# Reading a nanobody interface, one substitution at a time

Let's begin with the surface the binder covers. The target is a DUF3887 domain-containing protein from an unclassified Rhodanobacter, and this is the sequence we work with.

Target: MSSKLLDDLDHGQYAAAGADFDTKMKVLTPERLQSFWEKLPERWGALGARDNARLVQKDGNDIVVTPLHFGDKVANAVVVCTPAGQISGFHVFLQP

The binder is a nanobody, a single-domain antibody, and it starts out like this.

Starting binder: EVQLVESGGGLVQAGGSLRLSCVASGITMKDHLLAWYRQPPGNERDWVATIYRGTAYYADSVKGRFTVSRDNAKNTLYLQMNSLEPEDTATYYCWDFDKIIWGQGTLVTVSS

This is the structural model for those sequences.
Amino acid sequence: MSSKLLDDLDHGQYAAAGADFDTKMKVLTPERLQSFWEKLPERWGALGARDNARLVQKDGNDIVVTPLHFGDKVANAVVVCTPAGQISGFHVFLQP
Amino acid sequence: EVQLVESGGGLVQAGGSLRLSCVASGITMKDHLLAWYRQPPGNERDWVATIYRGTAYYADSVKGRFTVSRDNAKNTLYLQMNSLEPEDTATYYCWDFDKIIWGQGTLVTVSS
Repeated sequence: MSSKLLDDLDHGQYAAAGADFDTKMKVLTPERLQSFWEKLPERWGALGARDNARLVQKDGNDIVVTPLHFGDKVANAVVVCTPAGQISGFHVFLQP
Repeated sequence: EVQLVESGGGLVQAGGSLRLSCVASGITMKDHLLAWYRQPPGNERDWVATIYRGTAYYADSVKGRFTVSRDNAKNTLYLQMNSLEPEDTATYYCWDFDKIIWGQGTLVTVSS
């Protein structure tokens, strides 16, 4: 689920990326996802490798954290997946 | 320079209230997707609340106790926190999704 979201964003498939969003996440329209995803390398450097994802289970949800390399910076992409198969959270922030 | 600056954190007893502010400079927040997150000691950042125009969403753990709002004239995002519990102890961050910026955070400590 989380790797599918990131793969869709990497391939410019912004409508597909949001297909499993829950109701509150639908404020992230394909247009907002595109603007967001395209700005990351402008701000942090060219997108490079992903490190191995790690899974954290909290409150019945799967929280998948995938480190993304932007030049010499690393940011955590965090995807929250519900048991019902929806994405209920998505954010990216630089590691300290 | 584009910045978000959080303030209003501190030490408060359980049952108390705090109001956090996030002031933007160098950008206008109007019509942006804005959020509050928190990072408890030793944990990942957790979503707290999101506001887009007039619609607000809350995590179940804070629903009914926290209120997110914005004042576009002051370019400021607020989080009113009532009935605080020790589990609310965290560094609180504001987030502007459209500009891809976080503030540096403000620490809230809730003692029993």

Positions are counted straight along each chain, not by an antibody numbering scheme.

The covered surface has two parts. On the helices, the target's Val27, Leu28, Phe36, Leu40 and Trp44 form a greasy patch, with the basic residues Lys24, Arg32, Lys39 and Arg43 around it. On the strands lie His91, Val92 and Phe93, with Arg54 and Lys58 also in reach.

The binder's third loop covers much of the helical patch with Trp95, Phe97 and Ile100. Its Leu33, Tyr52 and Tyr57 sit near Val27 and Arg32, or near Lys24. Framework residues handle the strands: Tyr37, Arg45 and Trp102 meet His91 and Phe93, while Glu44 and Asp46 pair with Arg54 and Lys58.

Everything here, structures and outcomes alike, is computed; no one has measured these affinities, and whether any design really binds is unknown. Each variant is compared with the template, meaning the best design so far.

## 1. D31W

We start in the first loop. The binder's Asp31 sits at the edge, only just reaching the target's Arg32, and here it becomes tryptophan.

Once D31W is considered, binding is expected to stay level with the template, which is kept. Trp31 still makes only marginal contact with Arg32. Nearby, Tyr52 gains contact with Val27 while Ile100 loses Trp44. A large ring probably adds little where there is so little target to cover.

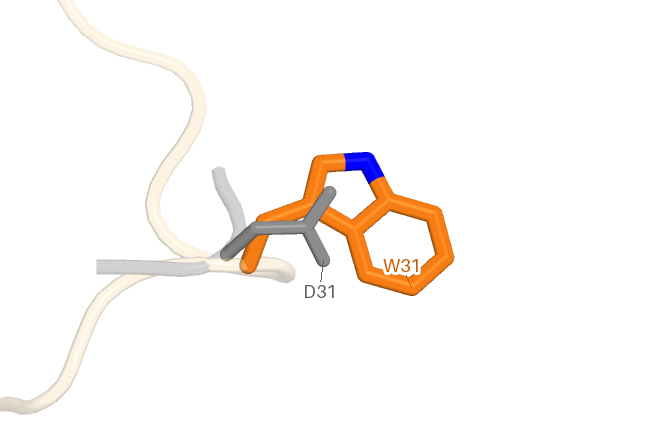
Close-up of D31W, with the old side chain in gray and the new one in orange; target residues would be blue, but none is close enough to be drawn. Dashes in these pictures mark polar contacts in a single prediction; some don't hold up in repeat predictions, and the text doesn't count them.

## 2. W95I

Now the third loop. The binder's Trp95 lies against the target's Phe36, and the substitution puts isoleucine there.

Introducing W95I is predicted to lower binding, so the template stands. The model gives no trustworthy placement for Ile95, so we can't read its contacts. One inference is that isoleucine, much smaller than tryptophan and without a ring, covers Phe36 less well.

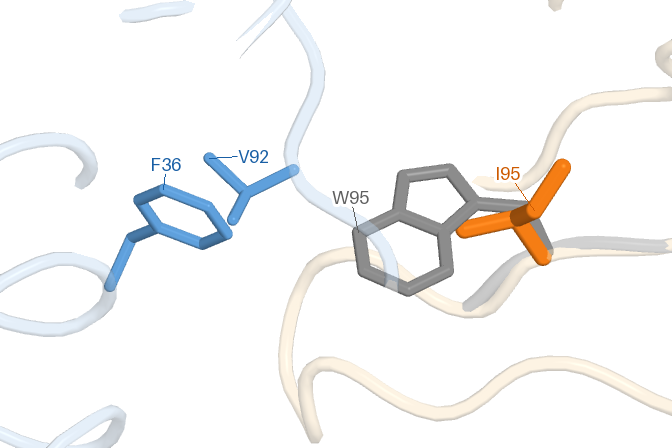
Close-up of W95I, laid onto the earlier design's pose, with the target's Phe36 and Val92.

## 3. Y57W

In the second loop, the binder's Tyr57 rests on the target's Lys24 and Val27. This variant exchanges one aromatic side chain for a larger one.

The predicted affinity call for Y57W is flat, and the template doesn't change. Trp57 touches the same two residues, Lys24 and Val27. Both side chains are broad and aromatic, which may be why the swap is tolerated.

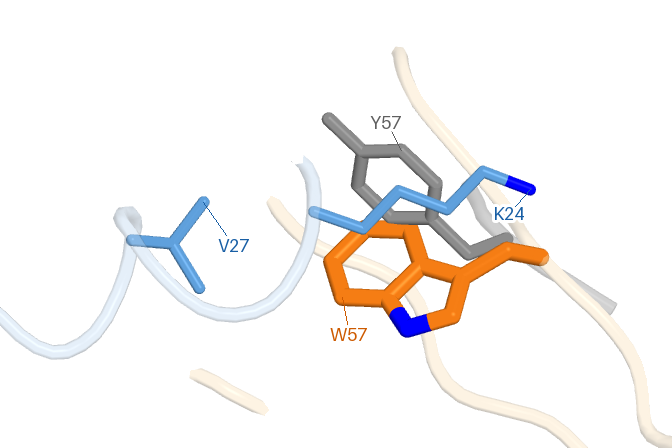
Close-up of Y57W, with the target's Lys24 and Val27.

## 4. Y57R

Same position, same starting contacts with Lys24 and Val27, but now the tyrosine gives way to arginine.

The affinity class predicted for Y57R is compromised, and we return to the template. The modelled position of Arg57 is too uncertain to interpret. Still, arginine brings a positive charge towards the positively charged Lys24, so repulsion is a reasonable suspect.

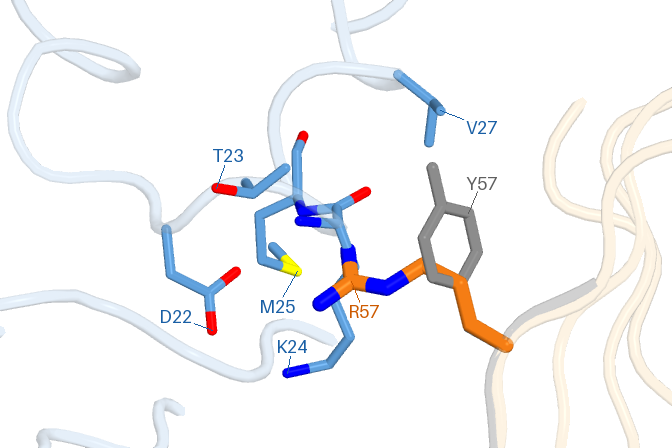
Close-up of Y57R, laid onto the earlier design's pose, with the target's Asp22, Thr23, Lys24, Met25 and Val27.

## 5. I100R

Back to the third loop. The binder's Ile100 is well buried, touching the target's Phe36, Lys39, Leu40 and Trp44. Arginine takes its place.

Introducing I100R into the binder decreases its predicted affinity, and the template remains. No reliable contacts can be assigned to Arg100. A charged side chain is a poor match for a greasy pocket, and Lys39 beside it is also positive; either could contribute.

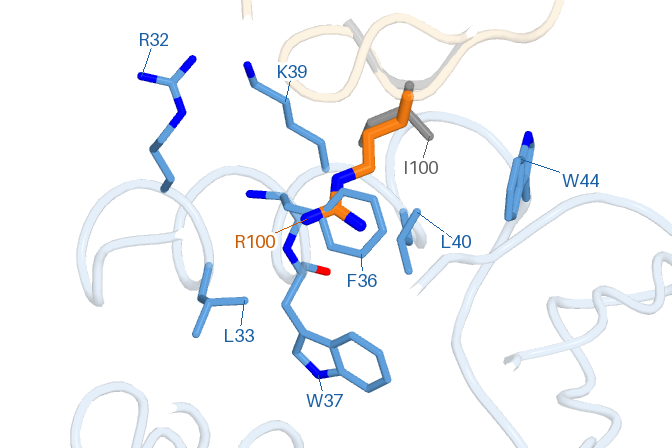
Close-up of I100R, laid onto the earlier design's pose, with the target's Arg32, Leu33, Phe36, Trp37, Lys39, Leu40 and Trp44.

## 6. I100T

We stay at Ile100 and its four neighbours, Phe36, Lys39, Leu40 and Trp44. This time the substitution is threonine, smaller and mildly polar.

With I100T in place, binding is expected to hold level with the template, which we keep. Thr100 retains only the contact with Phe36. The contact list shrinks without a predicted penalty, so counting neighbours doesn't explain this result. Perhaps a small, uncharged side chain is simply easy to accommodate.

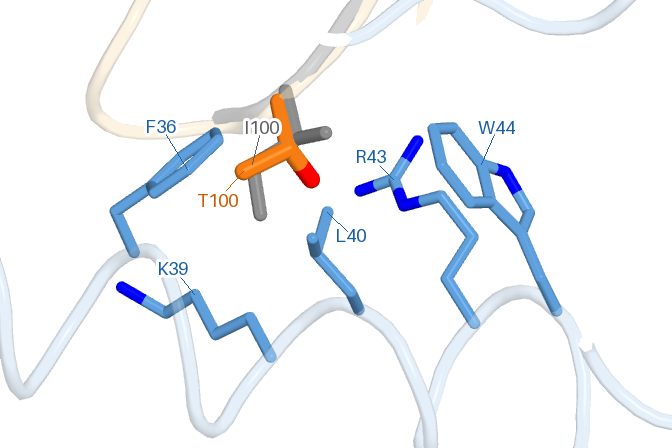
Close-up of I100T, with the target's Phe36, Lys39, Leu40, Arg43 and Trp44.

## 7. W95Y

Trp95 again, and again its partner is the target's Phe36. The replacement is tyrosine, which keeps a ring but is smaller and carries a hydroxyl.

Introducing W95Y is predicted to lower binding, and the template stays put. The model can't settle on a dependable pose for Tyr95. An aromatic ring alone is evidently not enough for the prediction, though the contacts don't tell us why.

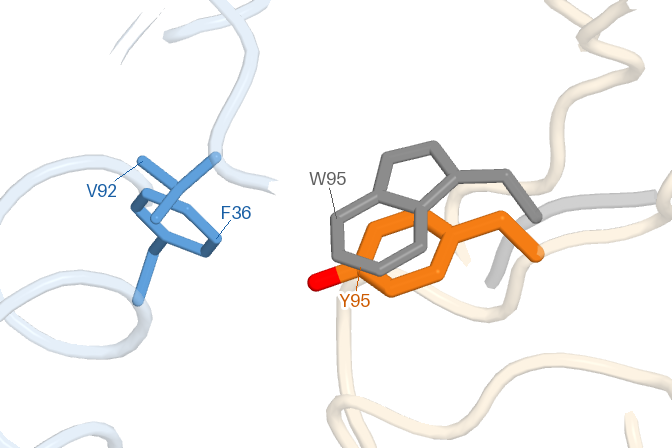
Close-up of W95Y, with the target's Phe36 and Val92.

## 8. F97I

The binder's Phe97 reaches the target's Leu28, Arg32 and Phe36, at the centre of the helical patch. Here it becomes isoleucine.

The predicted affinity call for F97I is down, so the template is unchanged. Ile97 has no placement we can trust. Isoleucine is still greasy, but it loses the aromatic ring, and that may cost contact with this patch.

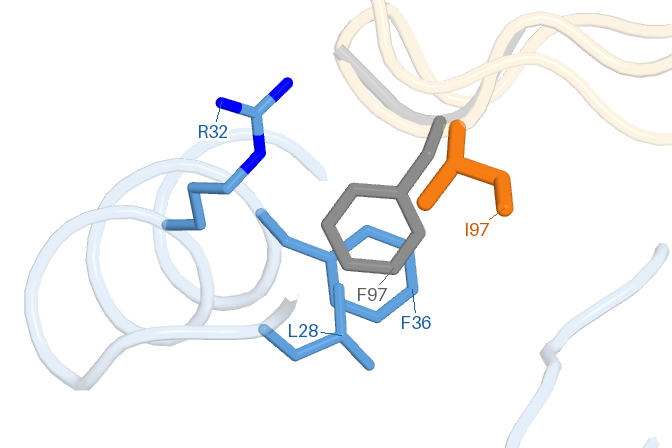
Close-up of F97I, laid onto the earlier design's pose, with the target's Leu28, Arg32 and Phe36.

## 9. Y57G + W95F + F97Y

Three substitutions at once. Tyr57 touches Lys24 and Val27, Trp95 touches Phe36, and Phe97 touches Leu28, Arg32 and Phe36. They become glycine, phenylalanine and tyrosine.

The predicted class for this variant is compromised, and the template survives. None of the three new residues has a contact pattern worth reading. Glycine removes a whole side chain, a plausible loss, but the changes arrive together and we can't divide the blame.

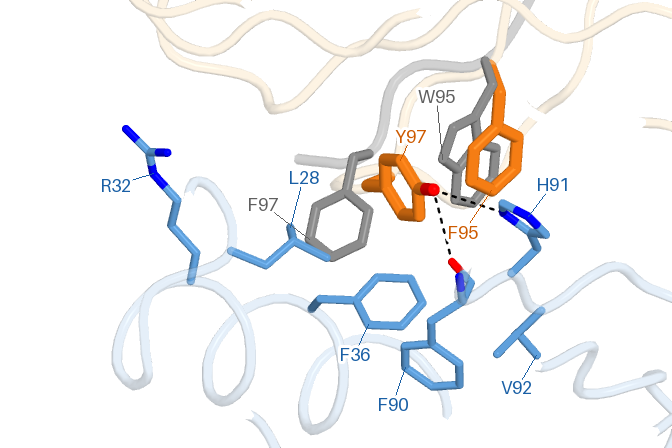
Close-up of F97Y and W95F, with the target's Leu28, Arg32, Phe36, Phe90, His91 and Val92.

## 10. I101M

Next door to Ile100 is the binder's Ile101, whose only target contact is a marginal one with Arg43. Methionine replaces it.

Introducing I101M decreases the predicted affinity, and we keep the template. Met101 is not placed with confidence. Since the original residue hardly meets the target, direct contacts don't explain the drop.

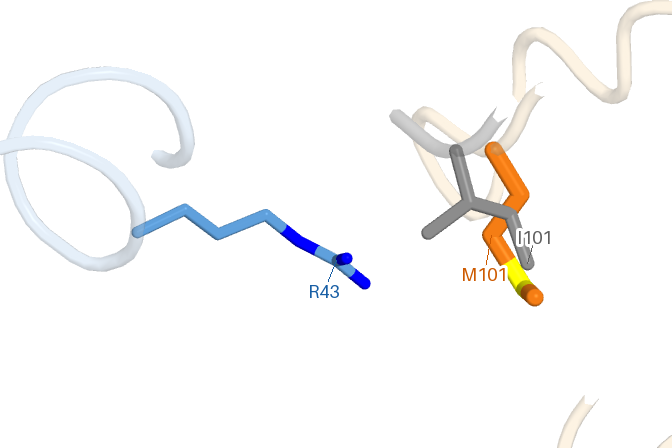
Close-up of I101M, with the target's Arg43.

## 11. D31N

We return to the edge of the first loop, where Asp31 has its slight contact with the target's Arg32. Asparagine is close in size but uncharged.

Once D31N is considered, binding is expected to stay level with the template, which carries on. Asn31 now makes a hydrogen bond to Arg32 through its backbone. That bond doesn't depend on the new side chain's chemistry, and it brings no predicted gain.

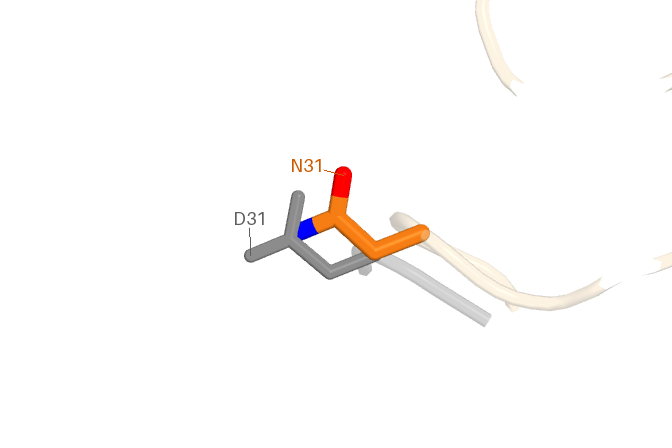
Close-up of D31N; no target residue is close enough to be drawn.

## 12. W95M

One more look at Trp95 against Phe36, now with methionine, which is long, flexible and greasy.

Introducing W95M is predicted to leave binding intact, and the template is retained. Met95 only grazes Phe36. Elsewhere, Asp98 loses its backbone hydrogen bond to Lys39, and Ile100 loses Leu40 and Trp44. With so much contact gone, the level result isn't explained by the contacts; methionine's flexibility may help.

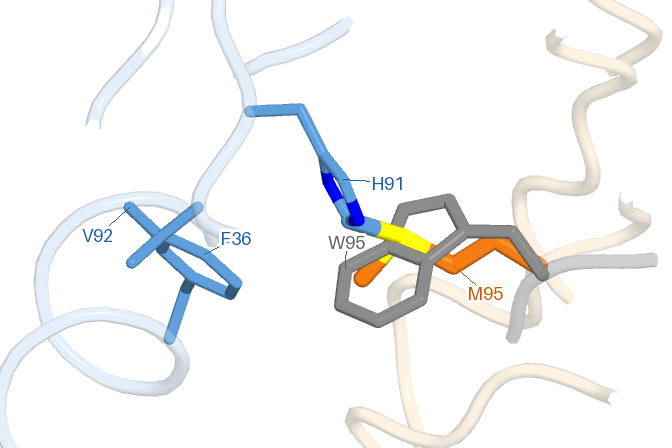
Close-up of W95M, with the target's Phe36, His91 and Val92.

## 13. Y52D

In the second loop, the binder's Tyr52 lies against the target's Arg32 and hydrogen-bonds to it. The substitution is aspartate, smaller and negatively charged.

The predicted affinity call for Y52D is up, and this variant becomes the template. Asp52 forms a salt bridge with Arg32, while Asp98 gives up its own. Opposite charges offer a likely reason, although one salt bridge has in effect replaced another.

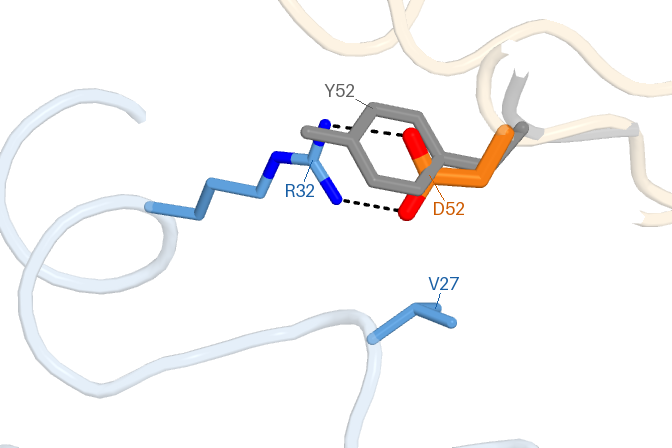
Close-up of Y52D, with the target's Val27 and Arg32.

## 14. F97Y + D98S + I100Y

With Asp52 in the template, three neighbours in the third loop change. Phe97 covers Leu28, Arg32 and Phe36; Asp98 holds Lys39 through a backbone hydrogen bond; Ile100 fills the space by Phe36, Lys39, Leu40 and Trp44. They become tyrosine, serine and tyrosine.

The predicted class is severely compromised, and the template holds. The model is unsure where all three new residues go. Tyrosine is much bulkier than isoleucine, so crowding at position 100 is possible, but nothing here isolates it.

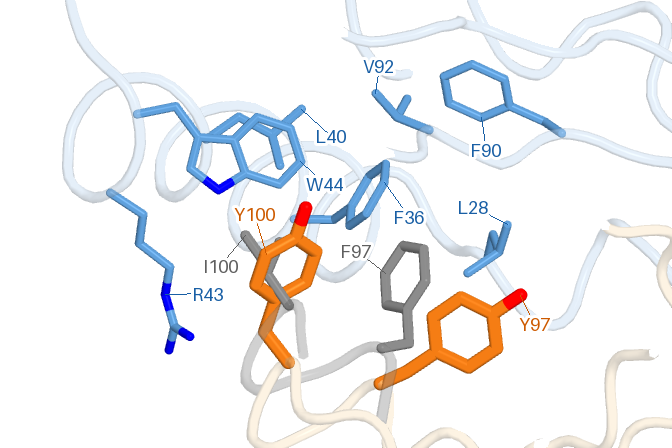
Close-up of I100Y and F97Y, with the target's Leu28, Phe36, Leu40, Arg43, Trp44, Phe90 and Val92.

## 15. L33I

The binder's Leu33, in the first loop, touches the target's Val27 and Leu28. Isoleucine has the same atoms, branched differently.

Introducing L33I sharply decreases the predicted affinity, so we go back to the template. Ile33 touches Val27 and Arg32, having exchanged one neighbour for another. Such a large drop isn't explained by so small a change in contacts; side-chain shape may matter here.

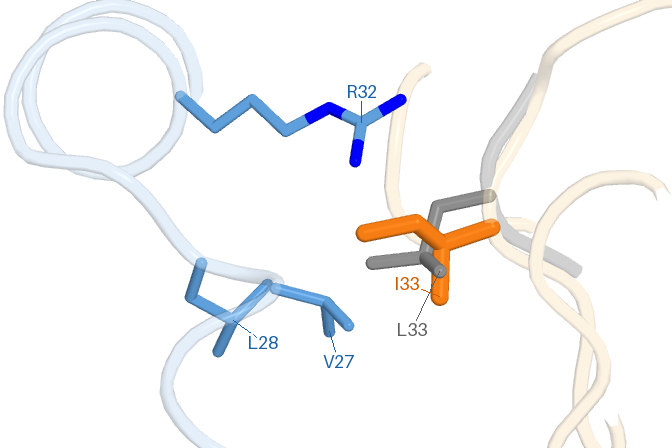
Close-up of L33I, with the target's Val27, Leu28 and Arg32.

## 16. D52T + F97V + I100L

Another triple. Asp52 holds its salt bridge with Arg32, Phe97 covers Leu28, Arg32 and Phe36, and Ile100 meets Phe36, Lys39, Leu40 and Trp44. Threonine, valine and leucine replace them.

With all three in place, binding is expected to fall far below the template, which is kept. No contacts can be read with confidence at these positions. The variant loses both a negative charge and an aromatic ring, either of which could hurt, but their shares can't be separated.

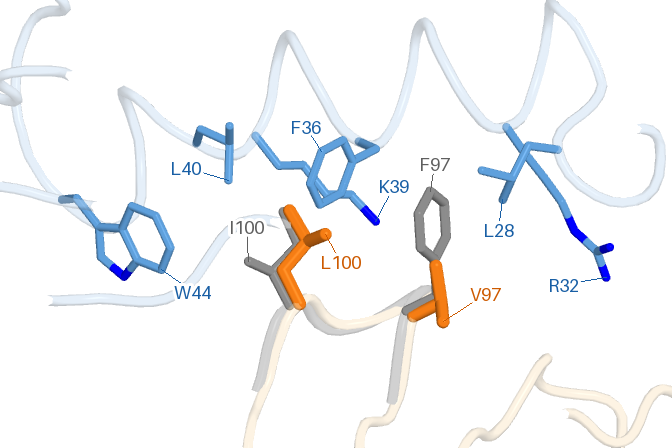
Close-up of I100L and F97V, laid onto the earlier design's pose, with the target's Leu28, Arg32, Phe36, Lys39, Leu40 and Trp44.

## 17. R53G + F97W + K99E

Arg53 has no steady contact with the target. Phe97 covers Leu28, Arg32 and Phe36, and Lys99 makes a backbone hydrogen bond to Arg43. The substitutions are glycine, tryptophan and glutamate.

Introducing this trio is predicted to raise binding, and all three enter the template. Gly53 still has no steady contact. Trp97 touches Leu28, Phe36 and Phe90, while Glu99 keeps the backbone bond and adds a salt bridge with Arg43. A larger ring and an opposite charge both look favorable, but the credit stays shared.

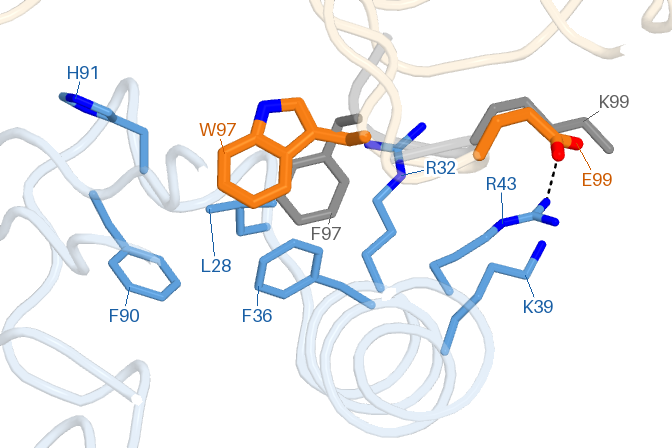
Close-up of F97W and K99E, with the target's Leu28, Arg32, Phe36, Lys39, Arg43, Phe90 and His91.

## 18. E99D

Glu99 now holds the target's Arg43 by a salt bridge and a backbone hydrogen bond. Aspartate keeps the charge on a shorter side chain.

The predicted affinity call for E99D is flat, and the template keeps its glutamate. Asp99 makes only slight contact with Arg43. The shorter reach may explain the lost salt bridge, but the steady outcome suggests that this bridge isn't decisive.

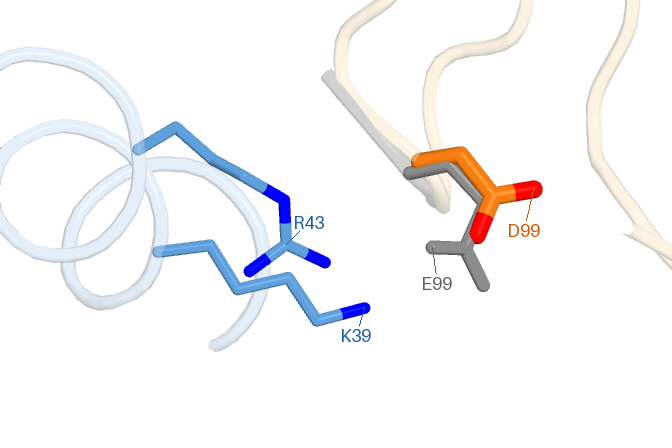
Close-up of E99D, with the target's Lys39 and Arg43.

## 19. I100V

In this template, Ile100 touches Phe36, Lys39, Leu40, Arg43 and Trp44. Valine is the same kind of side chain, one carbon smaller.

The predicted affinity class for I100V is improved, and valine joins the template. Val100 keeps every neighbour except Trp44, and Asp98 loses its backbone hydrogen bond to Lys39. Fewer contacts don't explain a gain; a slightly easier fit is only a guess.

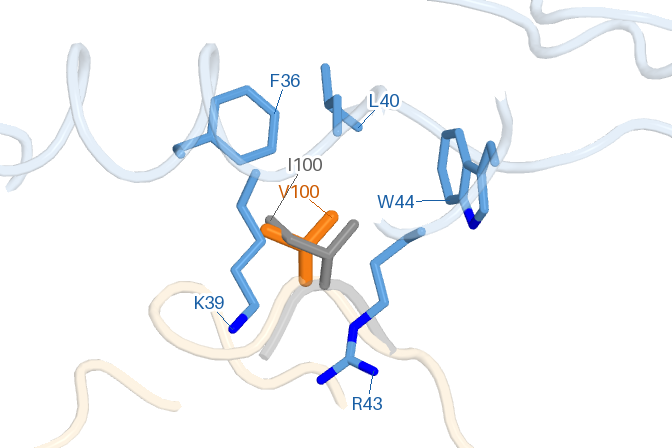
Close-up of I100V, with the target's Phe36, Lys39, Leu40, Arg43 and Trp44.

## The final design

That was the last variant, and its template is the overall best. It carries Y52D, R53G, F97W, K99E and I100V, and its predicted binding is far better than the starting design's.

Final binder: EVQLVESGGGLVQAGGSLRLSCVASGITMKDHLLAWYRQPPGNERDWVATIDGGTAYYADSVKGRFTVSRDNAKNTLYLQMNSLEPEDTATYYCWDWDEVIWGQGTLVTVSS

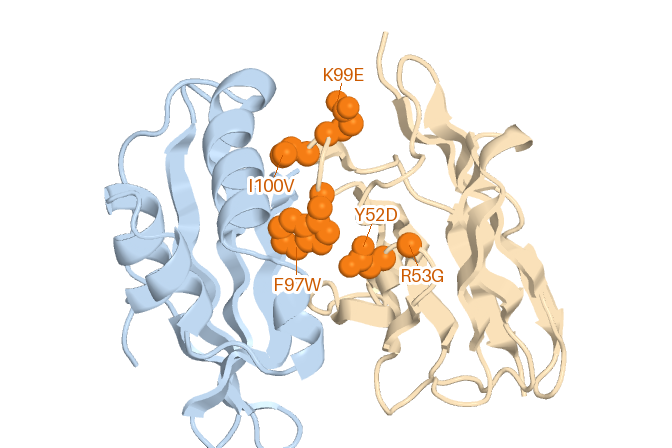
The whole final complex, target in pale blue and binder in pale orange, with the side chains that differ from the start as orange spheres.

## What this target wants from a binder

The predictions favor a greasy, mostly aromatic third loop over the helical patch. Position 95 faces Phe36: tryptophan serves well and methionine is tolerated, while isoleucine and tyrosine are predicted to weaken binding. Position 97 wants a large aromatic. Phenylalanine works and tryptophan appears in an improved trio, whereas isoleucine alone lowers the prediction. Tyrosine and valine appear only in losing combinations, so their own effects remain open.

Position 100 favors a small, branched, uncharged side chain. Valine improves on isoleucine, threonine holds level in the earlier template, and arginine is one to avoid. Leucine and tyrosine were tried only in company.

Around that patch, the target's basic residues favor acidic partners. Aspartate at 52, facing Arg32, has the clearest support because it was tested alone. An acid at 99, near Arg43, is promising but arrived with other changes, and its salt bridge seems dispensable. At 57, beside Lys24, a broad aromatic suits and arginine doesn't.

Leucine at 33 and isoleucine at 101 are best left alone, even though the contacts don't say why. Position 31 accepts varied side chains with little predicted effect. On the strand side, the final model keeps Tyr37, Glu44, Arg45, Asp46 and Trp102 in contact with the target, but none of them was varied, so their importance is inferred from contacts alone.